# Reshaping a nanobody against a ferric uptake regulator

Target, a ferric uptake regulator family protein from Weeksella virosa: MGNKFRAMETDIDAFLIAKKIQPTAMRKMVYKHFIKEQNALSLSDLEEVFYTADRTTLYRTLKTFEQKGILHTITENNSTKYLLCQNECEEGKHHDIHVHFLCTKCQQVTCLEEIDLTKLQLPKDYQFKEFQFMTRGICPLCQKTLQ

Starting nanobody: EVQLVESGGGLVQAGDSLRLSCTASGRSLIQAVTAWFRQAPGKEREFVSVIQQVLAEIDYADSVRGRFSISADSAKNTVYLQMNSLKPEDTAVYYCAVRFTYNKAVLRLAEAYNHWGQGTQVTVSS

Here is the predicted structure of the unmutated complex.
């Protein structure tokens, strides 16, 4: 038999293991939640969803995912939120250079991967770590629900 | 930027099988919603099947349910459509489409997908 044509549980386990994360039930549940929501989420947002888990366990999960390149952080209105990395981030590599978009109608934050930022460079002698650009407007879904 | 390349189309006889492949470059499909659509001559594009690998979300159009199966190989960044018991009415150009945001209500809607391959022709002769 081979390892081909299996998509479900083995894919998420293999993905987490490739990121050097042991695929515990909590970690898989949190990762699935980020996939399902596809939005920037705070620790408080996760506490509402996973109300039986303690805050420290959720925080450690978020930090592990950040350190291993599954999530990255943004700061919006003095609140830390976590968002899925769109490209494969690894330890010691730069995070994605991308634009974040805040929809002022639905308040969702997304990454706009279509915007090419490769021409942006820091002045000499500055060490690049991360770019974050926040834009604001009306997302396509909210535009379709005008009025 | 993600680029999608379909392959595996061809001319076959009714009752035959084919496997289509959609291979992505530039971005991993494991977080994406990946769907197959098809367009027969003179008809509108129609939904065939969809997969979200992490959520184990799989769906099929009624016209192909039981004959087609969708699967993925995350290591190859490829989604497959196994098409069994092909009929002449399955003749169409088959397109791979991708959306990186998940919304269950729109998975069957072609307009919800913003990344498309060029398509691969499947022709089923009687």
């Amino acid at each position: 038999m081979g390892n081909k044509f299996r998509a479900m549980e083995t894919d998420i386990d293999a993905f987490l293991i490739a990121k050097k994360i042991q695929p515990t039930a909590m970690r898989k549940m949190v990762y699935k939640h980020f996939i399902k929501e596809q939005n920037a989420l705070s620790l408080s947002d996760l506490e509402e969803v996973f109300y039986t888990a303690d805050r420290t366990t959720l925080y450690r999960t978020l930090k592990t995912f950040e350190q291993k390149g599954i999530l990255h952080t943004i700061t919006e209105n003095n609140s830390t939120k976590y968002l899925l990395c769109q490209n494969e981030c690894e330890e010691g590599k730069h995070h994605d250079i991308h634009v974040h978009f805040l929809c002022t109608k639905c308040q969702q934050v997304t990454c706009l991967e279509e915007i090419d930022l490769t021409k942006l460079q820091l002045p000499k002698d500055y060490q690049f770590k991360e770019f974050q650009f926040m834009t604001r407007g009306i997302c396509p879904l909210c535009q379709k629900t005008l009025q | 930027e993600v680029q999608l390349v379909e392959s595996g189309g061809g001319l076959v006889q009714a009752g035959d099988s084919l496997r289509l492949s959609c291979t992505a470059s530039g971005r991993s499909l494991i977080q994406a919603v990946t769907a197959w659509f098809r367009q027969a001559p003179g008809k509108e594009r129609e939904f065939v099947s969809v997969i979200q690998q992490v959520l184990a979300e799989i769906d099929y159009a009624d016209s192909v349910r039981g004959r087609f199966s969708i699967s993925a190989d995350s290591a190859k960044n490829t989604v497959y459509l196994q098409m069994n018991s092909l009929k002449p009415e399955d003749t169409a150009v088959y397109y791979c489409a991708v959306r990186f945001t998940y919304n269950k209500a729109v998975l069957r809607l072609a307009e919800a997908y913003n990344h498309w391959g060029q398509g691969t022709q499947v022709t089923v002769s009687s």

Numbering is sequential along each chain, not by an antibody scheme. The starting site centres on a target helix bearing Tyr31, Lys32, Ile35 and Lys36, which all three binding loops (CDR1 to CDR3) touch. The nanobody also reaches target Met8, Phe15, Leu84, Gln86 and Glu113.

All structures and outcomes here are model predictions, not laboratory measurements. Each variant is built from and compared with the template, the best design so far.

## 1. I30V

Problem: In CDR1, Ile30 rests against target Phe15. What does I30V do?

Solution: Predicted affinity is about the same, and the template stays. Valine still reaches Phe15, so the extra carbon appears dispensable.

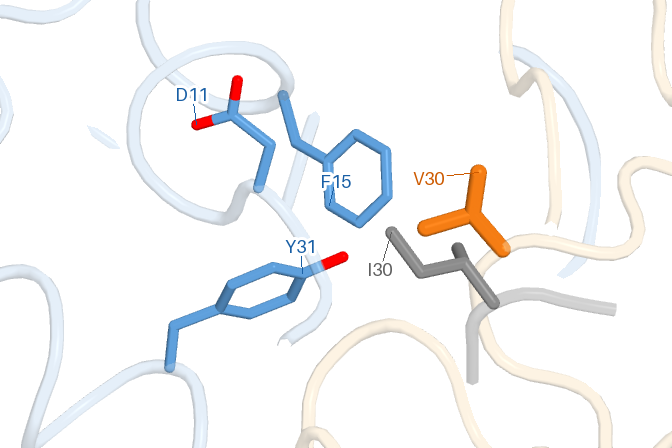
I30V near target Asp11, Phe15 and Tyr31, with the old side chain gray, the new one orange and target residues blue. Only one of the repeated predictions is pictured each time, with dashes for its possible hydrogen bonds; a bond that most other predictions lack is treated as absent in the text.

## 2. Y102G

Problem: CDR3's Tyr102 lies against target Lys36. How does Y102G fare?

Solution: It is predicted to be harmless, but is not adopted. Glycine only grazes target Gln38 and Gln108. CDR2 gains contacts with target Ile12 and Ile35 while binder Ile30 leaves target Phe15, so gains and losses may cancel.

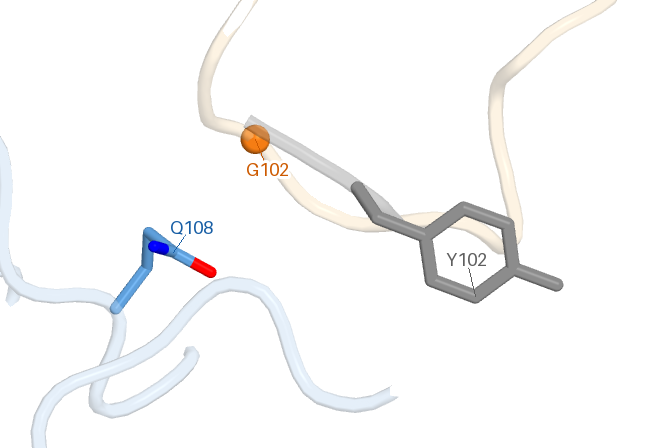
Y102G near target Gln108, with the old binder laid onto the new pose.

## 3. Q53K

Problem: Gln53 of CDR2 skims target Met8 and Asp11. What follows from Q53K?

Solution: The modelled interaction hardly changes, leaving the template in place. Lysine forms a salt bridge with Asp11, perhaps offset as binder Gln31 loses target Ile35 and binder Val54 loses target Lys32.

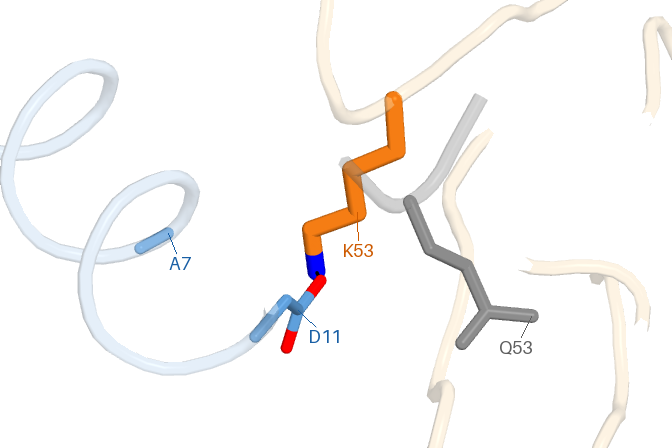
Q53K beside target Ala7 and Asp11.

## 4. V54T and I58T

Problem: In CDR2, Val54 sits against target Tyr31, Lys32 and Ile35, while Ile58 brushes target Met8. What do V54T and I58T do together?

Solution: Predicted affinity is lower, and both are dropped. No reliable pose emerges. A hydroxyl at position 54 may suit that largely nonpolar contact poorly, but neither replacement is tested alone.

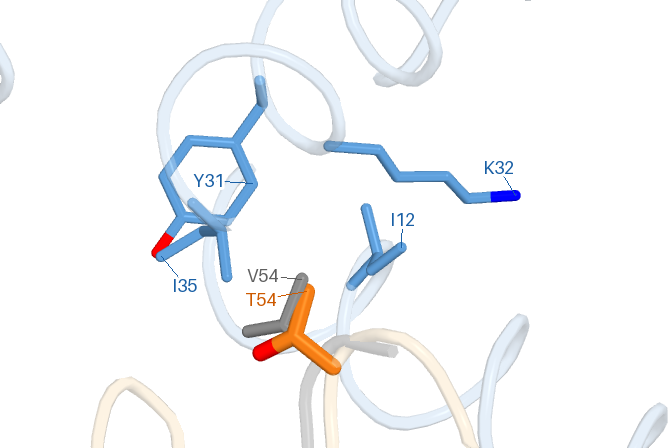
V54T among target Ile12, Tyr31, Lys32 and Ile35.

## 5. T101Q

Problem: CDR3's Thr101 makes faint contact with target Gln38. How does T101Q compare?

Solution: It is predicted to improve binding and joins the template. Glutamine settles against target Thr110, probably because its longer side chain spans a gap that threonine cannot.

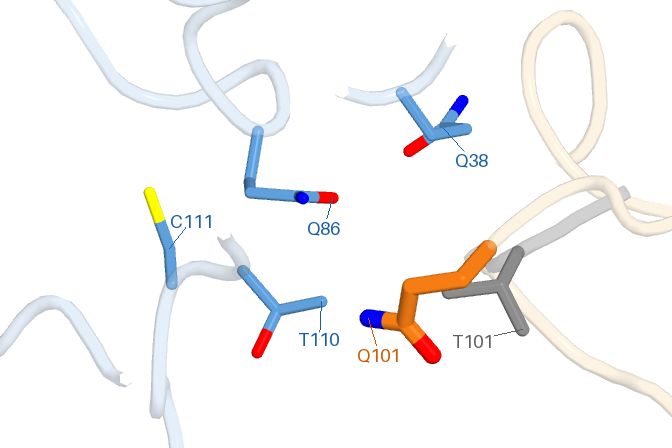
T101Q with target Gln38, Gln86, Thr110 and Cys111.

## 6. G26N and R27Y

Problem: In CDR1, Gly26 has no lasting target contact, while Arg27 hydrogen-bonds to target Gln86 and forms a salt bridge with target Glu113. What comes of G26N with R27Y?

Solution: Predicted binding holds level, and the template is unchanged. Asn26 stays out of contact, and Tyr27 merely brushes Gln86. New contacts from binder Gln31 and Phe100 may compensate for the missing salt bridge.

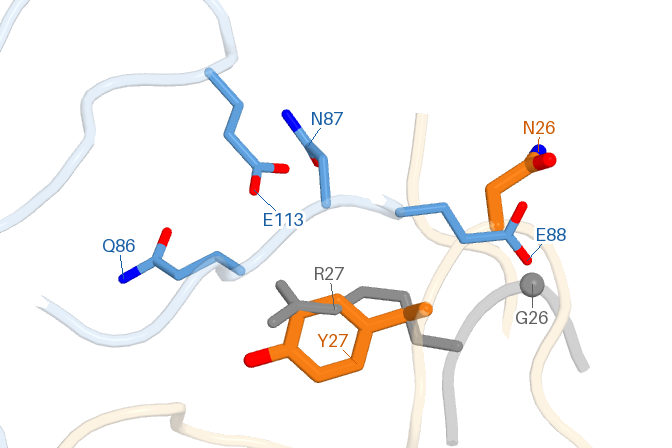
G26N and R27Y with target Gln86, Asn87, Glu88 and Glu113.

## 7. Q53K

Problem: With Gln101 in the template, binder Gln53 still skims target Met8 and Asp11. What does Q53K do here?

Solution: Again predicted affinity scarcely moves, and glutamine stays. The salt bridge to Asp11 returns, but binder Gln31 loses contacts with the target helix and binder Ile51 leaves Met8, suggesting another even trade.

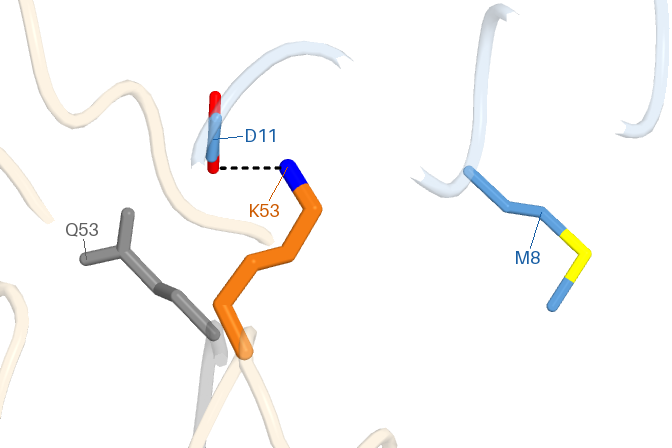
Q53K beside target Met8 and Asp11.

## 8. S28V and Y102N

Problem: CDR1's Ser28 has no regular target partner, and CDR3's Tyr102 leans on target Lys36 and Gln38. How do S28V and Y102N fare?

Solution: The pair is predicted to impair binding and is discarded. Val28 grazes target Phe15 and Glu88, while Asn102 hydrogen-bonds to the Gln38 backbone and touches target Asn39. Binder Ile58 loses target Met8, but the contacts do not clearly explain the decline.

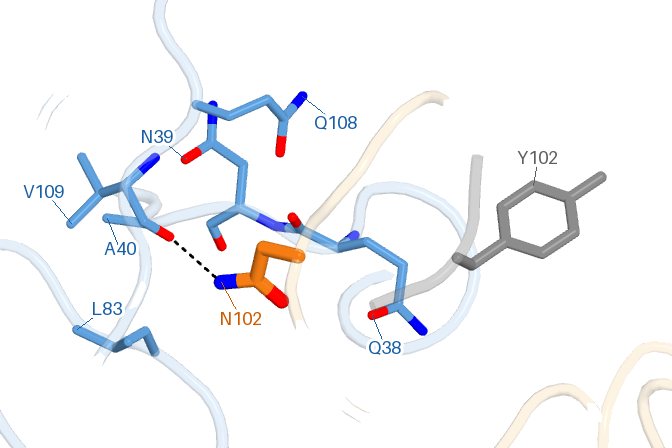
Y102N near target Gln38, Asn39 and Gln108, with the old binder laid onto the new pose.

## 9. V54M and Y102H

Problem: Binder Val54 touches target Tyr31, Lys32 and Ile35, and binder Tyr102 touches target Lys36 and Gln38. What happens with V54M and Y102H?

Solution: The modelled interaction gets far weaker, with no dependable pose, so the template stands. Methionine may be too long for valine's space, although histidine could contribute.

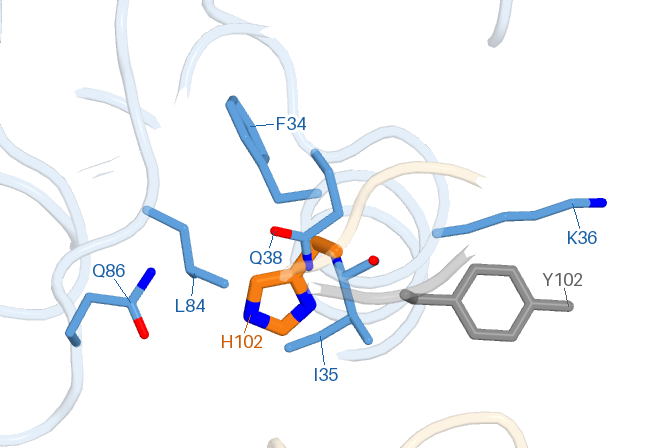
Y102H near target Ile35, Lys36 and Gln38, with the variant laid onto the template's pose.

## 10. Q31L and Y102D

Problem: CDR1's Gln31 hydrogen-bonds to target Tyr31 and contacts target Ile35, while binder Tyr102 meets target Lys36 and Gln38. What do Q31L and Y102D do?

Solution: By the model, this variant is far less likely to bind, and it is set aside. Its placement is uncertain. Glycine is tolerated at 102, so losing the ring seems an unlikely cause. Leucine's inability to make the side-chain hydrogen bond, or aspartate's charge, could be responsible.

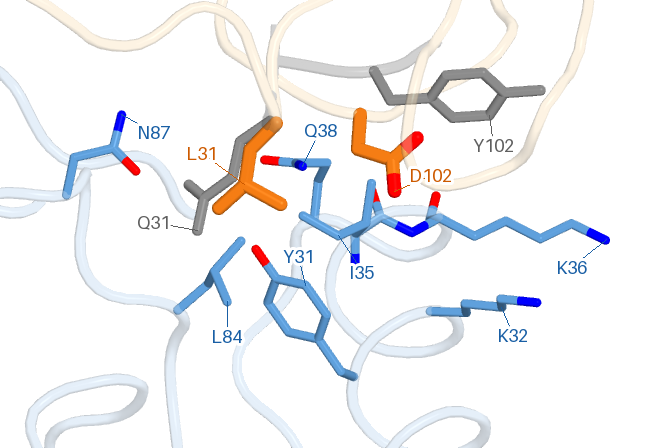
Q31L and Y102D near target Tyr31, Ile35, Lys36 and Gln38, with the variant laid onto the template's pose.

## 11. A56Y

Problem: Ala56 in CDR2 lightly touches target Phe5 and Met8. What is the effect of A56Y?

Solution: Predicted affinity is much the same, so alanine remains. Tyrosine lies against target Met8 and Glu9; this spot seems to accommodate bulk without rewarding it.

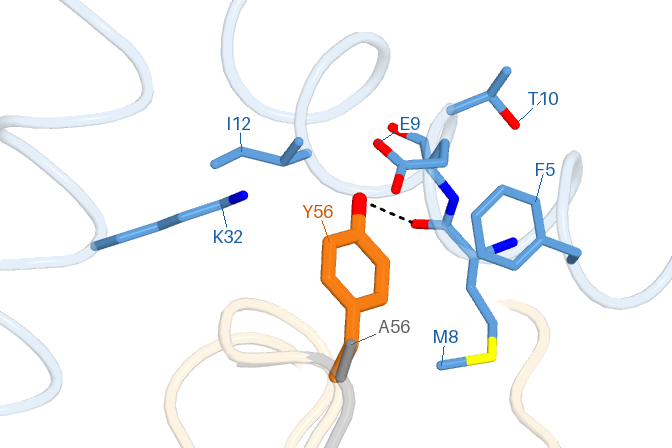
A56Y with target Phe5, Met8 and Glu9.

## 12. Y102G

Problem: Binder Tyr102 contacts target Lys36 and Gln38. How does Y102G behave next to the template's Gln101?

Solution: It is predicted to be neutral and is not kept. Glycine itself makes little contact. Gains include a hydrogen bond from Gln101 to target Cys111's backbone and a salt bridge from binder Lys104 to target Glu37, possibly balanced by lost packing around target Met8.

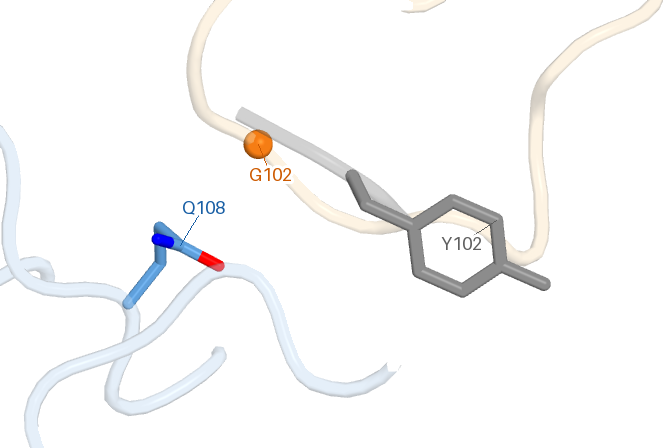
Y102G beside target Gln108, with the old binder overlaid on the new pose.

## 13. I30L and V54P

Problem: Binder Ile30 meets target Phe15, and binder Val54 meets target Tyr31, Lys32 and Ile35. What results from I30L with V54P?

Solution: The pair is predicted to be very harmful and is rejected. No convincing pose is found. Proline restricts the backbone and might distort CDR2, though leucine's different branching may also matter.

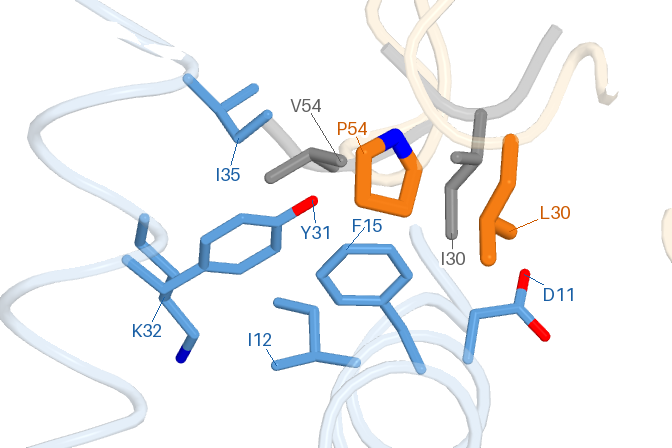
I30L and V54P with target Phe15, Tyr31, Lys32 and Ile35.

## 14. F100R and N114I

Problem: In CDR3, Phe100 grazes target Gln38 and Gln86, while Asn114 has no persistent target contact. How do F100R and N114I fare?

Solution: Predicted affinity is higher, and both enter the template. Arg100 hydrogen-bonds to target Gln38 and the backbone of target Val109, and lies along target Gln108. Ile114 meets target Leu141.

The pose shifts: binder Arg99 bonds to the backbone at the target's C-terminus, while binder Arg27 loses its salt bridge and binder Tyr102 leaves target Lys36. Arginine's long reach to polar groups and isoleucine's nonpolar contact could each help, but their shares cannot be separated.

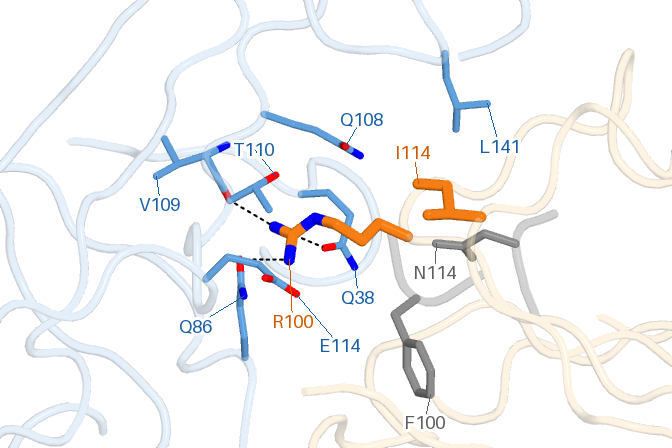
F100R and N114I with target Gln38, Gln108, Val109 and Leu141.

## 15. Q53F

Problem: Binder Gln53 now only brushes target Met8. What does Q53F do?

Solution: Modelled binding is essentially unchanged, as is the template. Phenylalanine rests on target Asp11, whose charged side chain probably offers a nonpolar ring little.

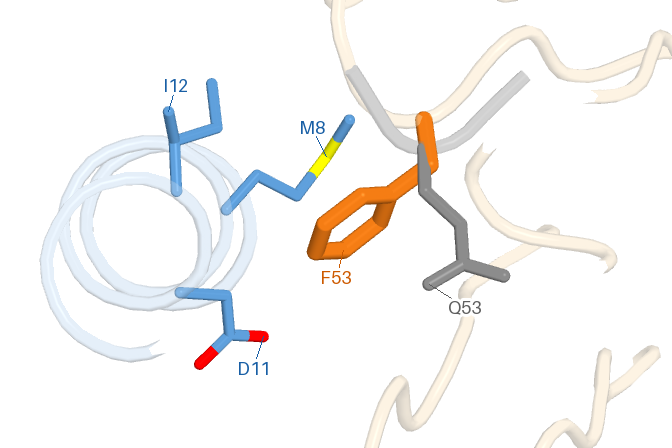
Q53F with target Met8, Asp11 and Ile12.

## 16. Y102G

Problem: In the template carrying Arg100 and Ile114, Tyr102 has no stable target contact. What does Y102G do in this setting?

Solution: The modelled interaction gets stronger, and the replacement is kept. Glycine's backbone hydrogen-bonds to target Gln108, and the pose shifts again. Binder Arg27 regains target Glu113, binder Gln52 meets target Ile35, and framework Ser74 bonds to target Asp11, though binder Gln31 and Arg99 lose some contacts. Removing an idle ring may let CDR3 approach the target strand, whereas earlier it meant giving up a contact.

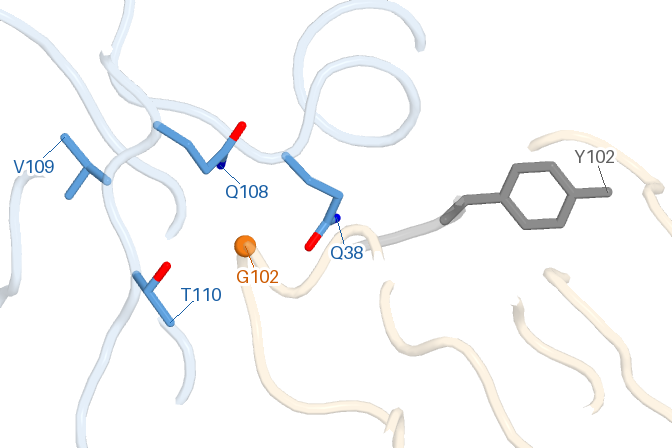
Y102G with target Gln38, Gln108, Val109 and Thr110, the old binder laid onto the new pose.

## What this target wants

The best design carries F100R, T101Q, Y102G and N114I: EVQLVESGGGLVQAGDSLRLSCTASGRSLIQAVTAWFRQAPGKEREFVSVIQQVLAEIDYADSVRGRFSISADSAKNTVYLQMNSLKPEDTAVYYCAVRRQGNKAVLRLAEAYIHWGQGTQVTVSS

Its predicted affinity is far higher than the starting nanobody's, and its interface is modelled with moderate confidence.

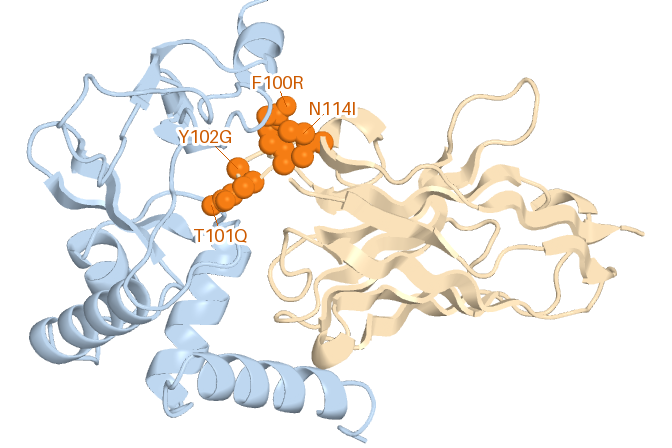
The final complex, with the target pale blue, the binder pale orange and side chains that differ from the start as orange spheres.

The predictions favor keeping the hold on the target helix: a hydrogen-bonding Gln31 and nonpolar Val54 and Leu55 in the binder. Nearby, either isoleucine or valine at binder position 30 covers target Phe15.

The predicted gains all come from CDR3 replacements. Long polar side chains suit positions 100 and 101: in the final pose both residues bond to target Cys111's backbone, and Arg100 pairs with target Glu114. Binder Ile114, tested only alongside Arg100, ends up against target Glu113. Glycine at 102 is favored only once that pair is present.

The predictions argue against threonine, methionine or proline at binder position 54, and against Q31L with Y102D or S28V with Y102N, although all this evidence comes from paired replacements. Extra contacts at binder positions 53 and 56 bring no expected advantage.